Biochemist: What is the target?

Structural biologist: A phosphopantetheine-binding protein from a Caulobacter species, or possibly one domain of it. The site takes in helical residues and a neighbouring loop.

Biochemist: The target sequence is: MSAQAMVKQDGGQDSVRRVLALVDAMLARKQRPAAAPDGDLREAGLSSLDTVNLMLAVEGEFDLFLPQDEMTPENFRSAEAIARLVERVA

The starting binder, a nanobody numbered sequentially along its chain, is: QVQLQESGGGLVQAGGSLRLSCAASGRTDGIFAMGWFRQAPGKEREFVAAIRLEGGKTYDADSVKGRFAISRDNAKNTVYLQMNSLKPEDTAVYYCAARGIIEDDGEVSPQYYWGQGTQVTVSS

Predicted structure:
Amino acid sequence: MSAQAMVKQDGGQDSVRRVLALVDAMLARKQRPAAAPDGDLREAGLSSLDTVNLMLAVEGEFDLFLPQDEMTPENFRSAEAIARLVERVA
Amino acid sequence: QVQLQESGGGLVQAGGSLRLSCAASGRTDGIFAMGWFRQAPGKEREFVAAIRLEGGKTYDADSVKGRFAISRDNAKNTVYLQMNSLKPEDTAVYYCAARGIIEDDGEVSPQYYWGQGTQVTVSS
Repeated sequence: MSAQAMVKQDGGQDSVRRVLALVDAMLARKQRPAAAPDGDLREAGLSSLDTVNLMLAVEGEFDLFLPQDEMTPENFRSAEAIARLVERVA
Repeated sequence: QVQLQESGGGLVQAGGSLRLSCAASGRTDGIFAMGWFRQAPGKEREFVAAIRLEGGKTYDADSVKGRFAISRDNAKNTVYLQMNSLKPEDTAVYYCAARGIIEDDGEVSPQYYWGQGTQVTVSS
């Protein structure tokens, strides 16, 4: 059983990777390094406006409309937090 | 600061069509998405459809995909929900929703607005 055979149960890892792609695109426009999966996004350089735009980008990437009460600073603290939110609401 | 007014609900036979409208008024310059939710008796409110004002991308719940279509006029203050091939299970109060941005002390946060709802009843 190779690492490739574990991809199905790594659905959360796929979500984290897709969220990181969005985050890192925003950070790159601000000339900042890529974020760690568990890294605090405000500390990485995303403003509160960037966070709102990230919420929209996540909805587009995952083809969903996030519930209003789920759009909280805690849920958007890191790429991993966002991925957990996506999997919970998807 | 934002008021949402739904219209177009009513009674229709299964297989029929309705078109809901939602007009936004007040301080609408910060609204970035509008959409529809519904709540049937005894059930939780559920997402139906939404549209982003930037780019016009639309989203549909699986239960309505292919039957309902959200759209907006060019003025950006009114969205429509075209409901076709209606089923009794579509019976619900339909709520318009808008997502906006509020800036306070340099911090930006989302702000959500809801209409009062419009009843849609689909008879068999």

How do they meet?

Structural biologist: The structures and binding outcomes here are all computed, with nothing measured. The target offers hydrophobic L49, V52, M55 and L56 on a helix, and F65 and M71 in the loop. Polar R42, S48, E59, D63 and Q68 lie around them. The nanobody uses all three CDRs and part of its framework. Each variant is compared with the baseline, the best design so far.

Biochemist: Does the binder substitution F32A undermine what the baseline does well?

Structural biologist: Yes, predicted binding is weaker. F32, in CDR1, rests against the target's V52 and L56, and with alanine no reliable binding arrangement emerges. A methyl group probably cannot cover the surface the ring does. F32 stays.

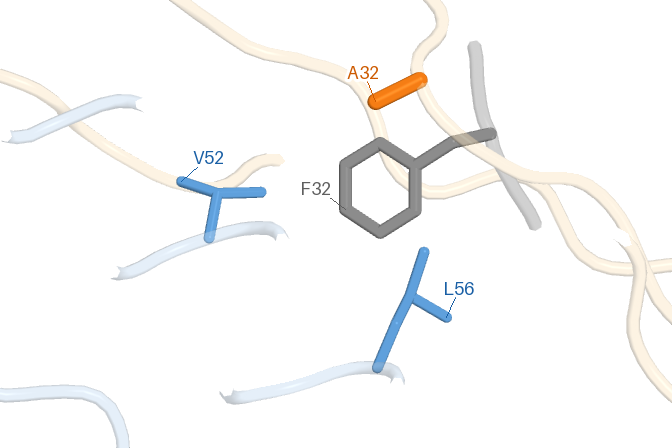
F32A beside the target's V52 and L56, with the old side chain gray, the new one orange and target residues blue. These views use one predicted model apiece and draw its polar contacts as dashes; a bond that most other predictions lack is treated as absent in the text.

Biochemist: What's the verdict on A50W/R52K, both in CDR2?

Structural biologist: Unfavourable, with weaker predicted binding. In the baseline, A50 touches the target's F65, while R52 lies against the target's L56 and hydrogen-bonds to its backbone. The variant cannot be placed with confidence. Tryptophan may crowd F65, or lysine may be a poor substitute for arginine's broad guanidinium group. Neither is kept.

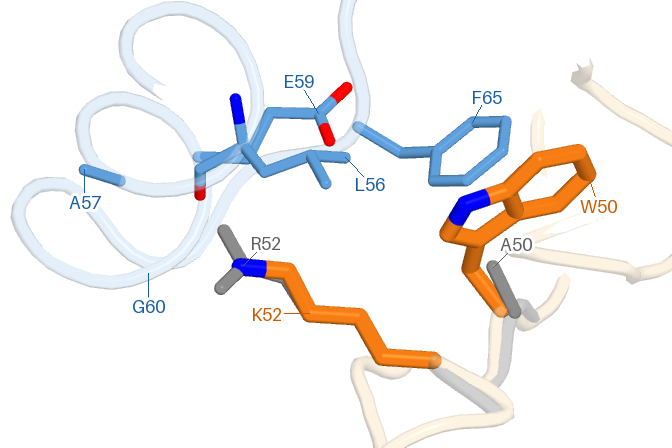
A50W/R52K laid onto the earlier design's pose, near the target's L56, E59 and F65.

Biochemist: Is binding impaired by V108Y?

Structural biologist: Not at all; it's predicted to be enhanced. This CDR3 position keeps its backbone hydrogen bond to the target's S48 and its contact with L49, though it packs less on S48. Elsewhere, the binder's E107 gains a hydrogen bond to S48, A33 meets the target's F65, and W114 meets Q68. The ring may suit L49 and help seat the loop. V108Y enters the baseline.

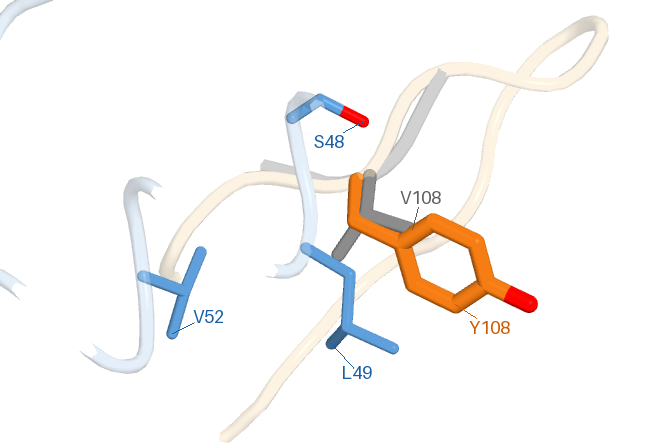
V108Y beside the target's S48, L49 and V52.

Biochemist: True or false: the S109D variant would outperform the baseline.

Structural biologist: False, it's expected to underperform. Serine and aspartate at this CDR3 position both only graze the target's V52, so the contacts don't explain it. A charge near a hydrophobic surface could be costly. Serine stays.

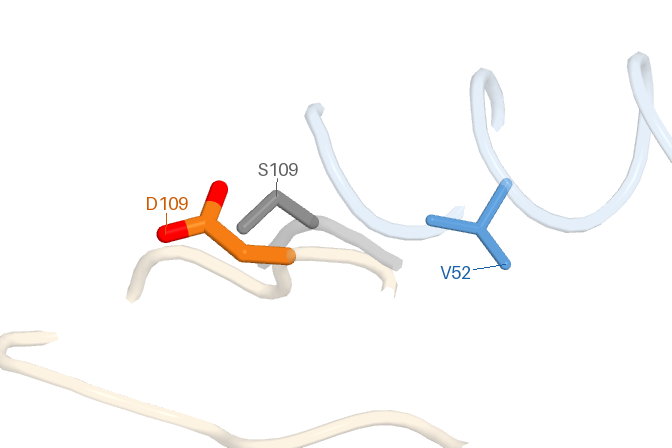
S109D near the target's V52.

Biochemist: Does Y59W/R99K undermine the baseline?

Structural biologist: No, it builds on it in the predictions. In CDR2, the binder's Y59 lies against the target's D63, L64 and F65. Tryptophan keeps the latter two and hydrogen-bonds to the L64 backbone, as its ring NH allows. In CDR3, K99 preserves arginine's salt bridge to the target's E59 and its packing on F65 and M71, and adds a hydrogen bond to the L66 backbone. The binder's W114 loses its hold on Q68. Both substitutions carry forward, though this variant can't divide the credit.

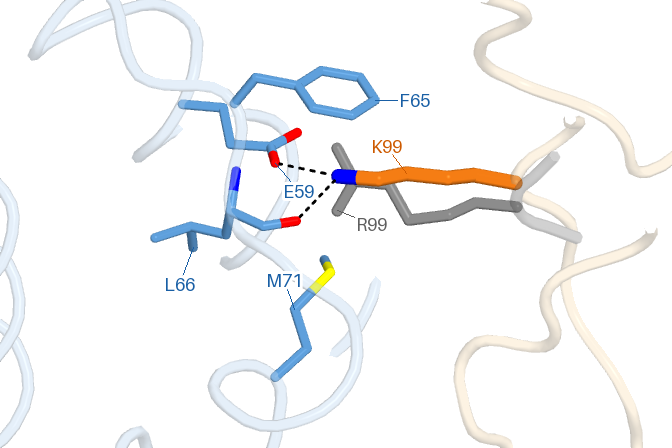
R99K among the target's E59, F65, L66 and M71.

Biochemist: What's the verdict on I101V?

Structural biologist: Neutral. Predicted binding is about the same. Either residue at this CDR3 position touches the target's V52, so isoleucine's extra carbon seems to add little. The baseline keeps I101.

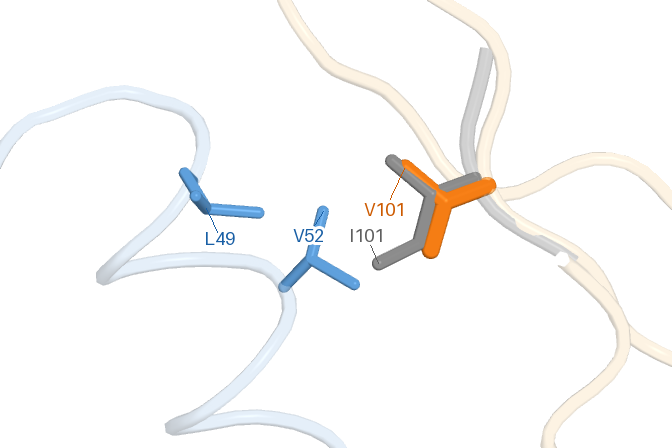
I101V beside the target's L49 and V52.

Biochemist: Is binding impaired by R52N/P110L?

Structural biologist: Yes, the model has it impaired. The shorter asparagine makes no consistent target contact, giving up arginine's packing and backbone hydrogen bond at the target's L56. In CDR3, leucine retains proline's contacts with the target's M55 and M71 and adds V52. The lost contacts make R52N the likelier cause, but that is an inference. Neither is adopted.

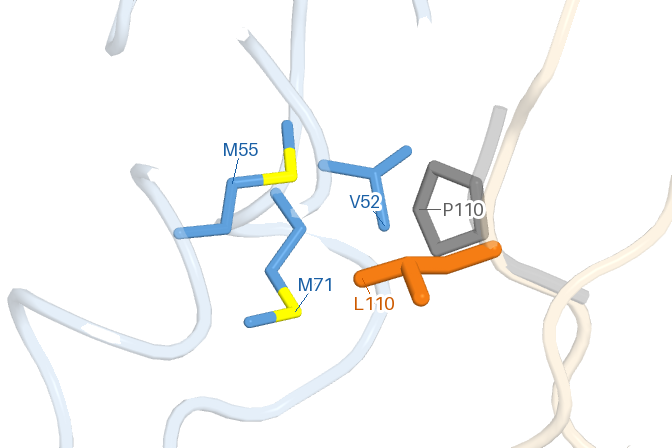
P110L beside the target's V52, M55 and M71.

Biochemist: True or false: G30S/K99R would outperform the baseline.

Structural biologist: False, it's predicted to fall short. Position 30, in CDR1, has no lasting target contact as glycine or serine. Arginine at 99 still pairs with the target's E59 and touches M71, but loses F65 and the hydrogen bond to the L66 backbone. That could account for it, though replacing a flexible glycine might also matter. The baseline stands.

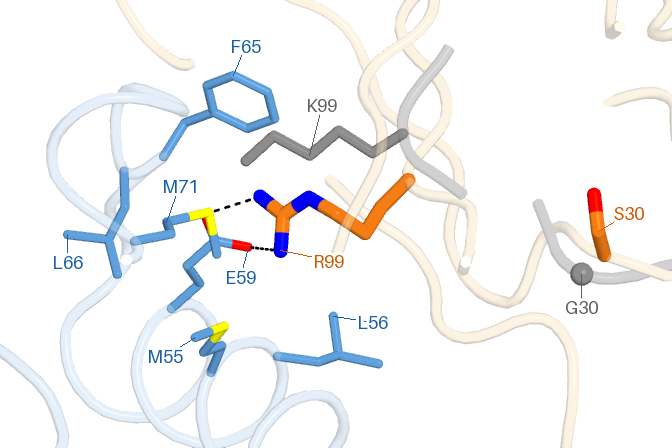
G30S/K99R, with the target's E59, F65, L66 and M71.

Biochemist: Does Y108W undermine what the baseline does well?

Structural biologist: Yes, predicted binding is far weaker. Both rings pack against the target's S48 and L49, and the backbone hydrogen bond to S48 persists, so the contacts leave the drop unexplained. Perhaps the larger indole fits this spot poorly. Tyrosine stays.

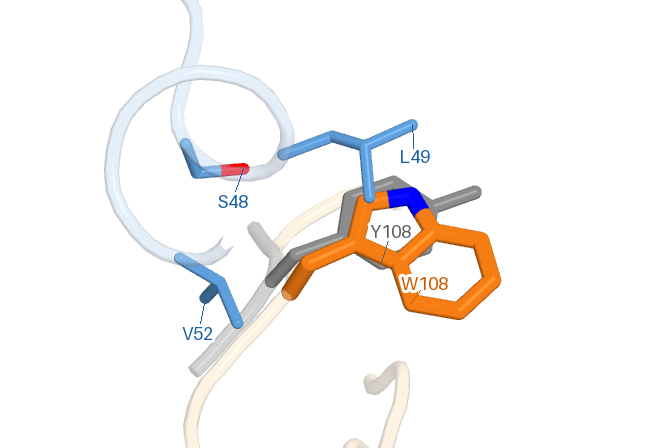
Y108W beside the target's S48, L49 and V52.

Biochemist: What's the verdict on I101L/Y112I, both in CDR3?

Structural biologist: Favourable: modelled binding improves. L101 reaches the target's L49 as well as V52. I112 gives up tyrosine's hydrogen bond to the target's L66 backbone, but keeps Q68 and M71, adds P67, and bonds to Q68 through its own backbone. The binder's P110 also gains a backbone hydrogen bond to Q68, and K57 bonds to the target's G60 backbone. The binder's A97 meets F65 as W59 leaves it. These aliphatic shapes may let CDR3 settle more snugly. Both join the baseline, with the credit undivided.

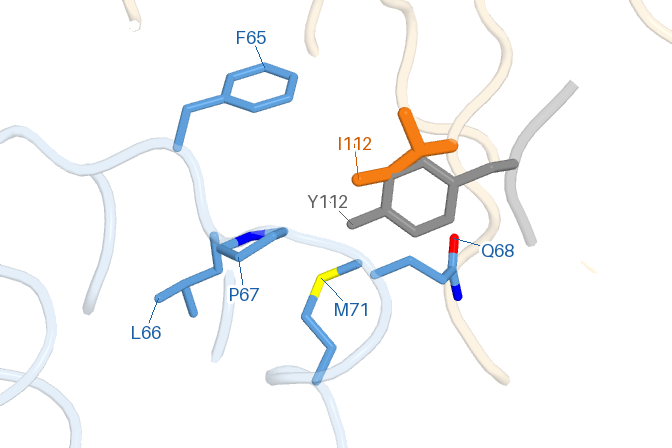
Y112I beside the target's P67, Q68 and M71.

Biochemist: Is binding impaired by R52W/I112W?

Structural biologist: Yes, severely, by prediction. W52 touches the target's L56, as arginine does. W112 keeps Q68 but trades P67 and M71 for F65. The binder's A33 and W59 pick up F65, while the new contacts from K57, A97 and P110 disappear. Bulky rings may shift the whole fit, though either could be responsible. Both are dropped.

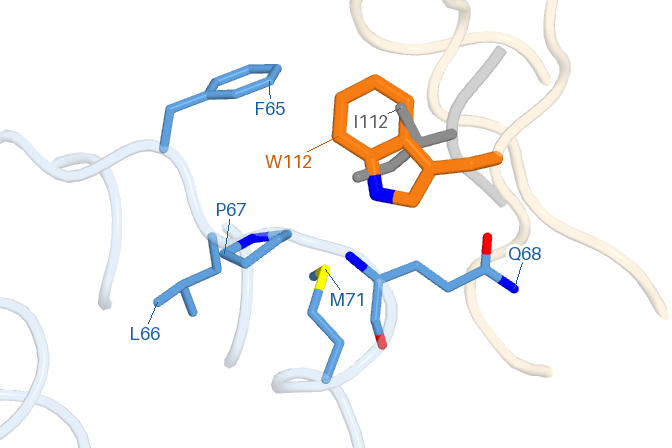
I112W beside the target's F65, P67, Q68 and M71.

Biochemist: True or false: P110L alone would outperform the baseline.

Structural biologist: True, it's computed to outperform it. Leucine keeps the target's M71 and the backbone hydrogen bond to Q68, and exchanges M55 for V52 and L56. Its longer side chain plausibly bridges the hydrophobic helix and loop. The binder's F32 gains L49 and R52 hydrogen-bonds to N53. The binder's W59 shifts its packing from L64 to the target's E59, and K57 loses its bonds to G60 and D63. P110L is kept. This points to R52N as the earlier liability, although the baseline has since changed.

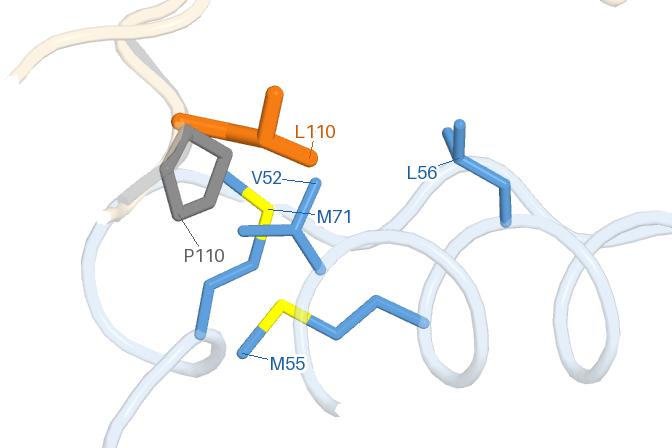
P110L among the target's V52, M55, L56 and M71.

Biochemist: Does W59E/L101K undermine the baseline?

Structural biologist: Yes, predicted binding falls sharply, and no dependable placement remains. The binder's W59 covers the target's E59, G60 and D63 and hydrogen-bonds to backbone there. Glutamate would bring negative charge to that acidic patch, while lysine at 101 would put a charge against the target's hydrophobic L49 and V52. Either could be damaging, and neither is retained.

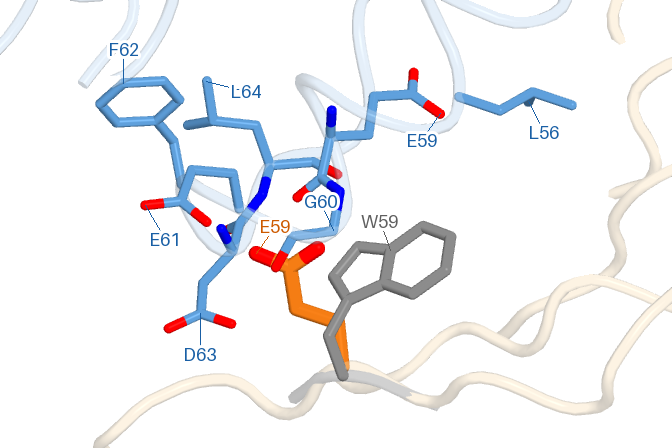
W59E laid onto the earlier design's pose, near the target's E59, G60, D63 and L64.

Biochemist: What's the verdict on L101I/Y108Q?

Structural biologist: Strongly unfavourable, with much weaker predicted binding. I101 touches the target's V52 but no longer L49. Q108 keeps L49 and the backbone hydrogen bond to S48, and swaps packing on S48 for a further hydrogen bond. The binder's F32 loses L49 and V52, and R52 loses N53. Thinner hydrophobic cover seems to outweigh the added polar bond and the contacts that W59 and L110 regain with L64 and M55. The baseline is unchanged.

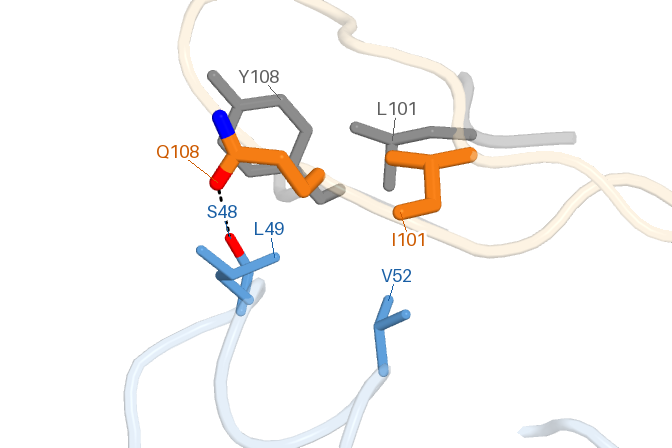
L101I/Y108Q beside the target's S48, L49 and V52.

Biochemist: Is binding impaired by L110I?

Structural biologist: Yes, it's expected to be impaired. Isoleucine keeps the target's V52, M71 and Q68, but touches M55 in place of L56. The binder's F32 again loses L49 and V52, and R52 bonds to the L56 backbone instead of N53. Branching closer to the backbone probably changes how the loop sits, despite identical size. Leucine stays.

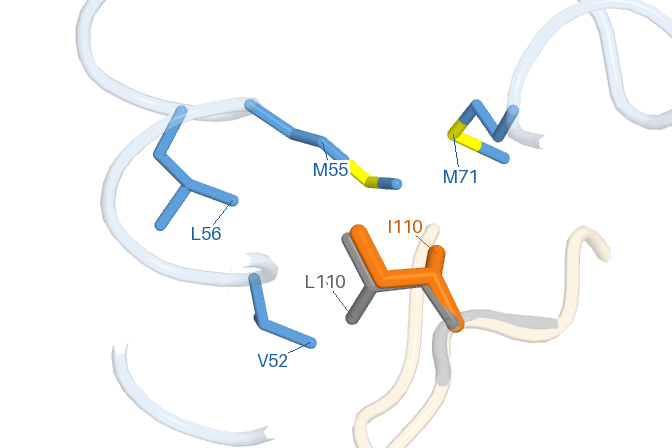
L110I among the target's V52, M55, L56 and M71.

Biochemist: True or false: K99R alone would outperform the baseline.

Structural biologist: False, it's predicted to do far worse. Arginine matches lysine's contacts with the target's E59, F65, L66 and M71. The losses are elsewhere: the binder's F32 leaves L49 and V52, and R52 leaves N53. The bulkier guanidinium may nudge the binder out of position. Lysine stays, and since the substitution is isolated here, the result suggests that position 99 also matters in the earlier pairs.

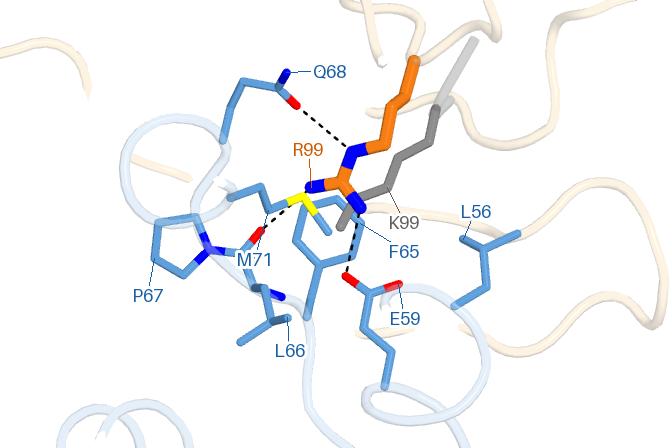
K99R among the target's E59, F65, L66 and M71.

Biochemist: Which design is best overall?

Structural biologist: The one carrying Y59W/R99K/I101L/V108Y/P110L/Y112I. It is predicted to bind far better than the start, with a confidently modelled interface.

Its sequence is: QVQLQESGGGLVQAGGSLRLSCAASGRTDGIFAMGWFRQAPGKEREFVAAIRLEGGKTWDADSVKGRFAISRDNAKNTVYLQMNSLKPEDTAVYYCAAKGLIEDDGEYSLQIYWGQGTQVTVSS

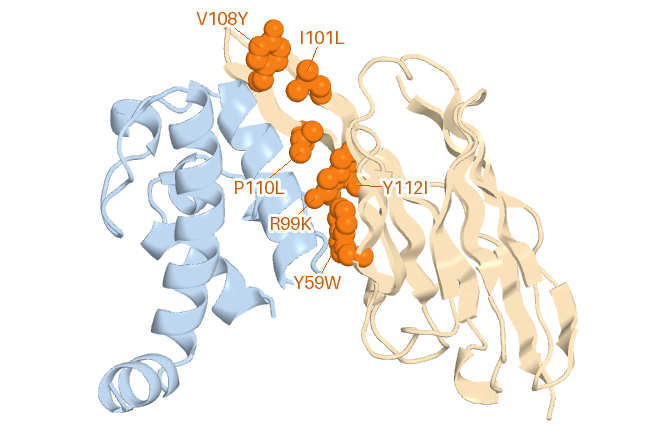
The whole final complex, with the target pale blue, the binder pale orange and side chains that differ from the start as orange spheres.

Biochemist: So what does this target want from a binder?

Structural biologist: The predictions favour well-fitted hydrophobic cover of its L49, V52 and L56, supplied by the binder's F32, L101, Y108 and L110. On the loop, the binder's F37, F47, A50 and A97 gather around F65, while I112 meets P67 and M71, and the backbones at 110 and 112 bond to Q68.

For polar partners, they favour lysine at 99 against the target's E59, arginine at 52 reaching N53 and L56, and tryptophan at 59 bonding to the target's backbone. The binder's E107 and K65 also pair with the target's R42 and D63, though no variant tests them.

They disfavour alanine at 32, aspartate at 109, tryptophan at 108, isoleucine at 110 and arginine at 99. Evidence from paired substitutions also cautions against replacing R52, adding bulk at 50 or 112, and placing charge against the hydrophobic helix or acid beside the acidic patch. Shape appears to matter as much as chemical class, since even conservative substitutions can weaken predicted binding.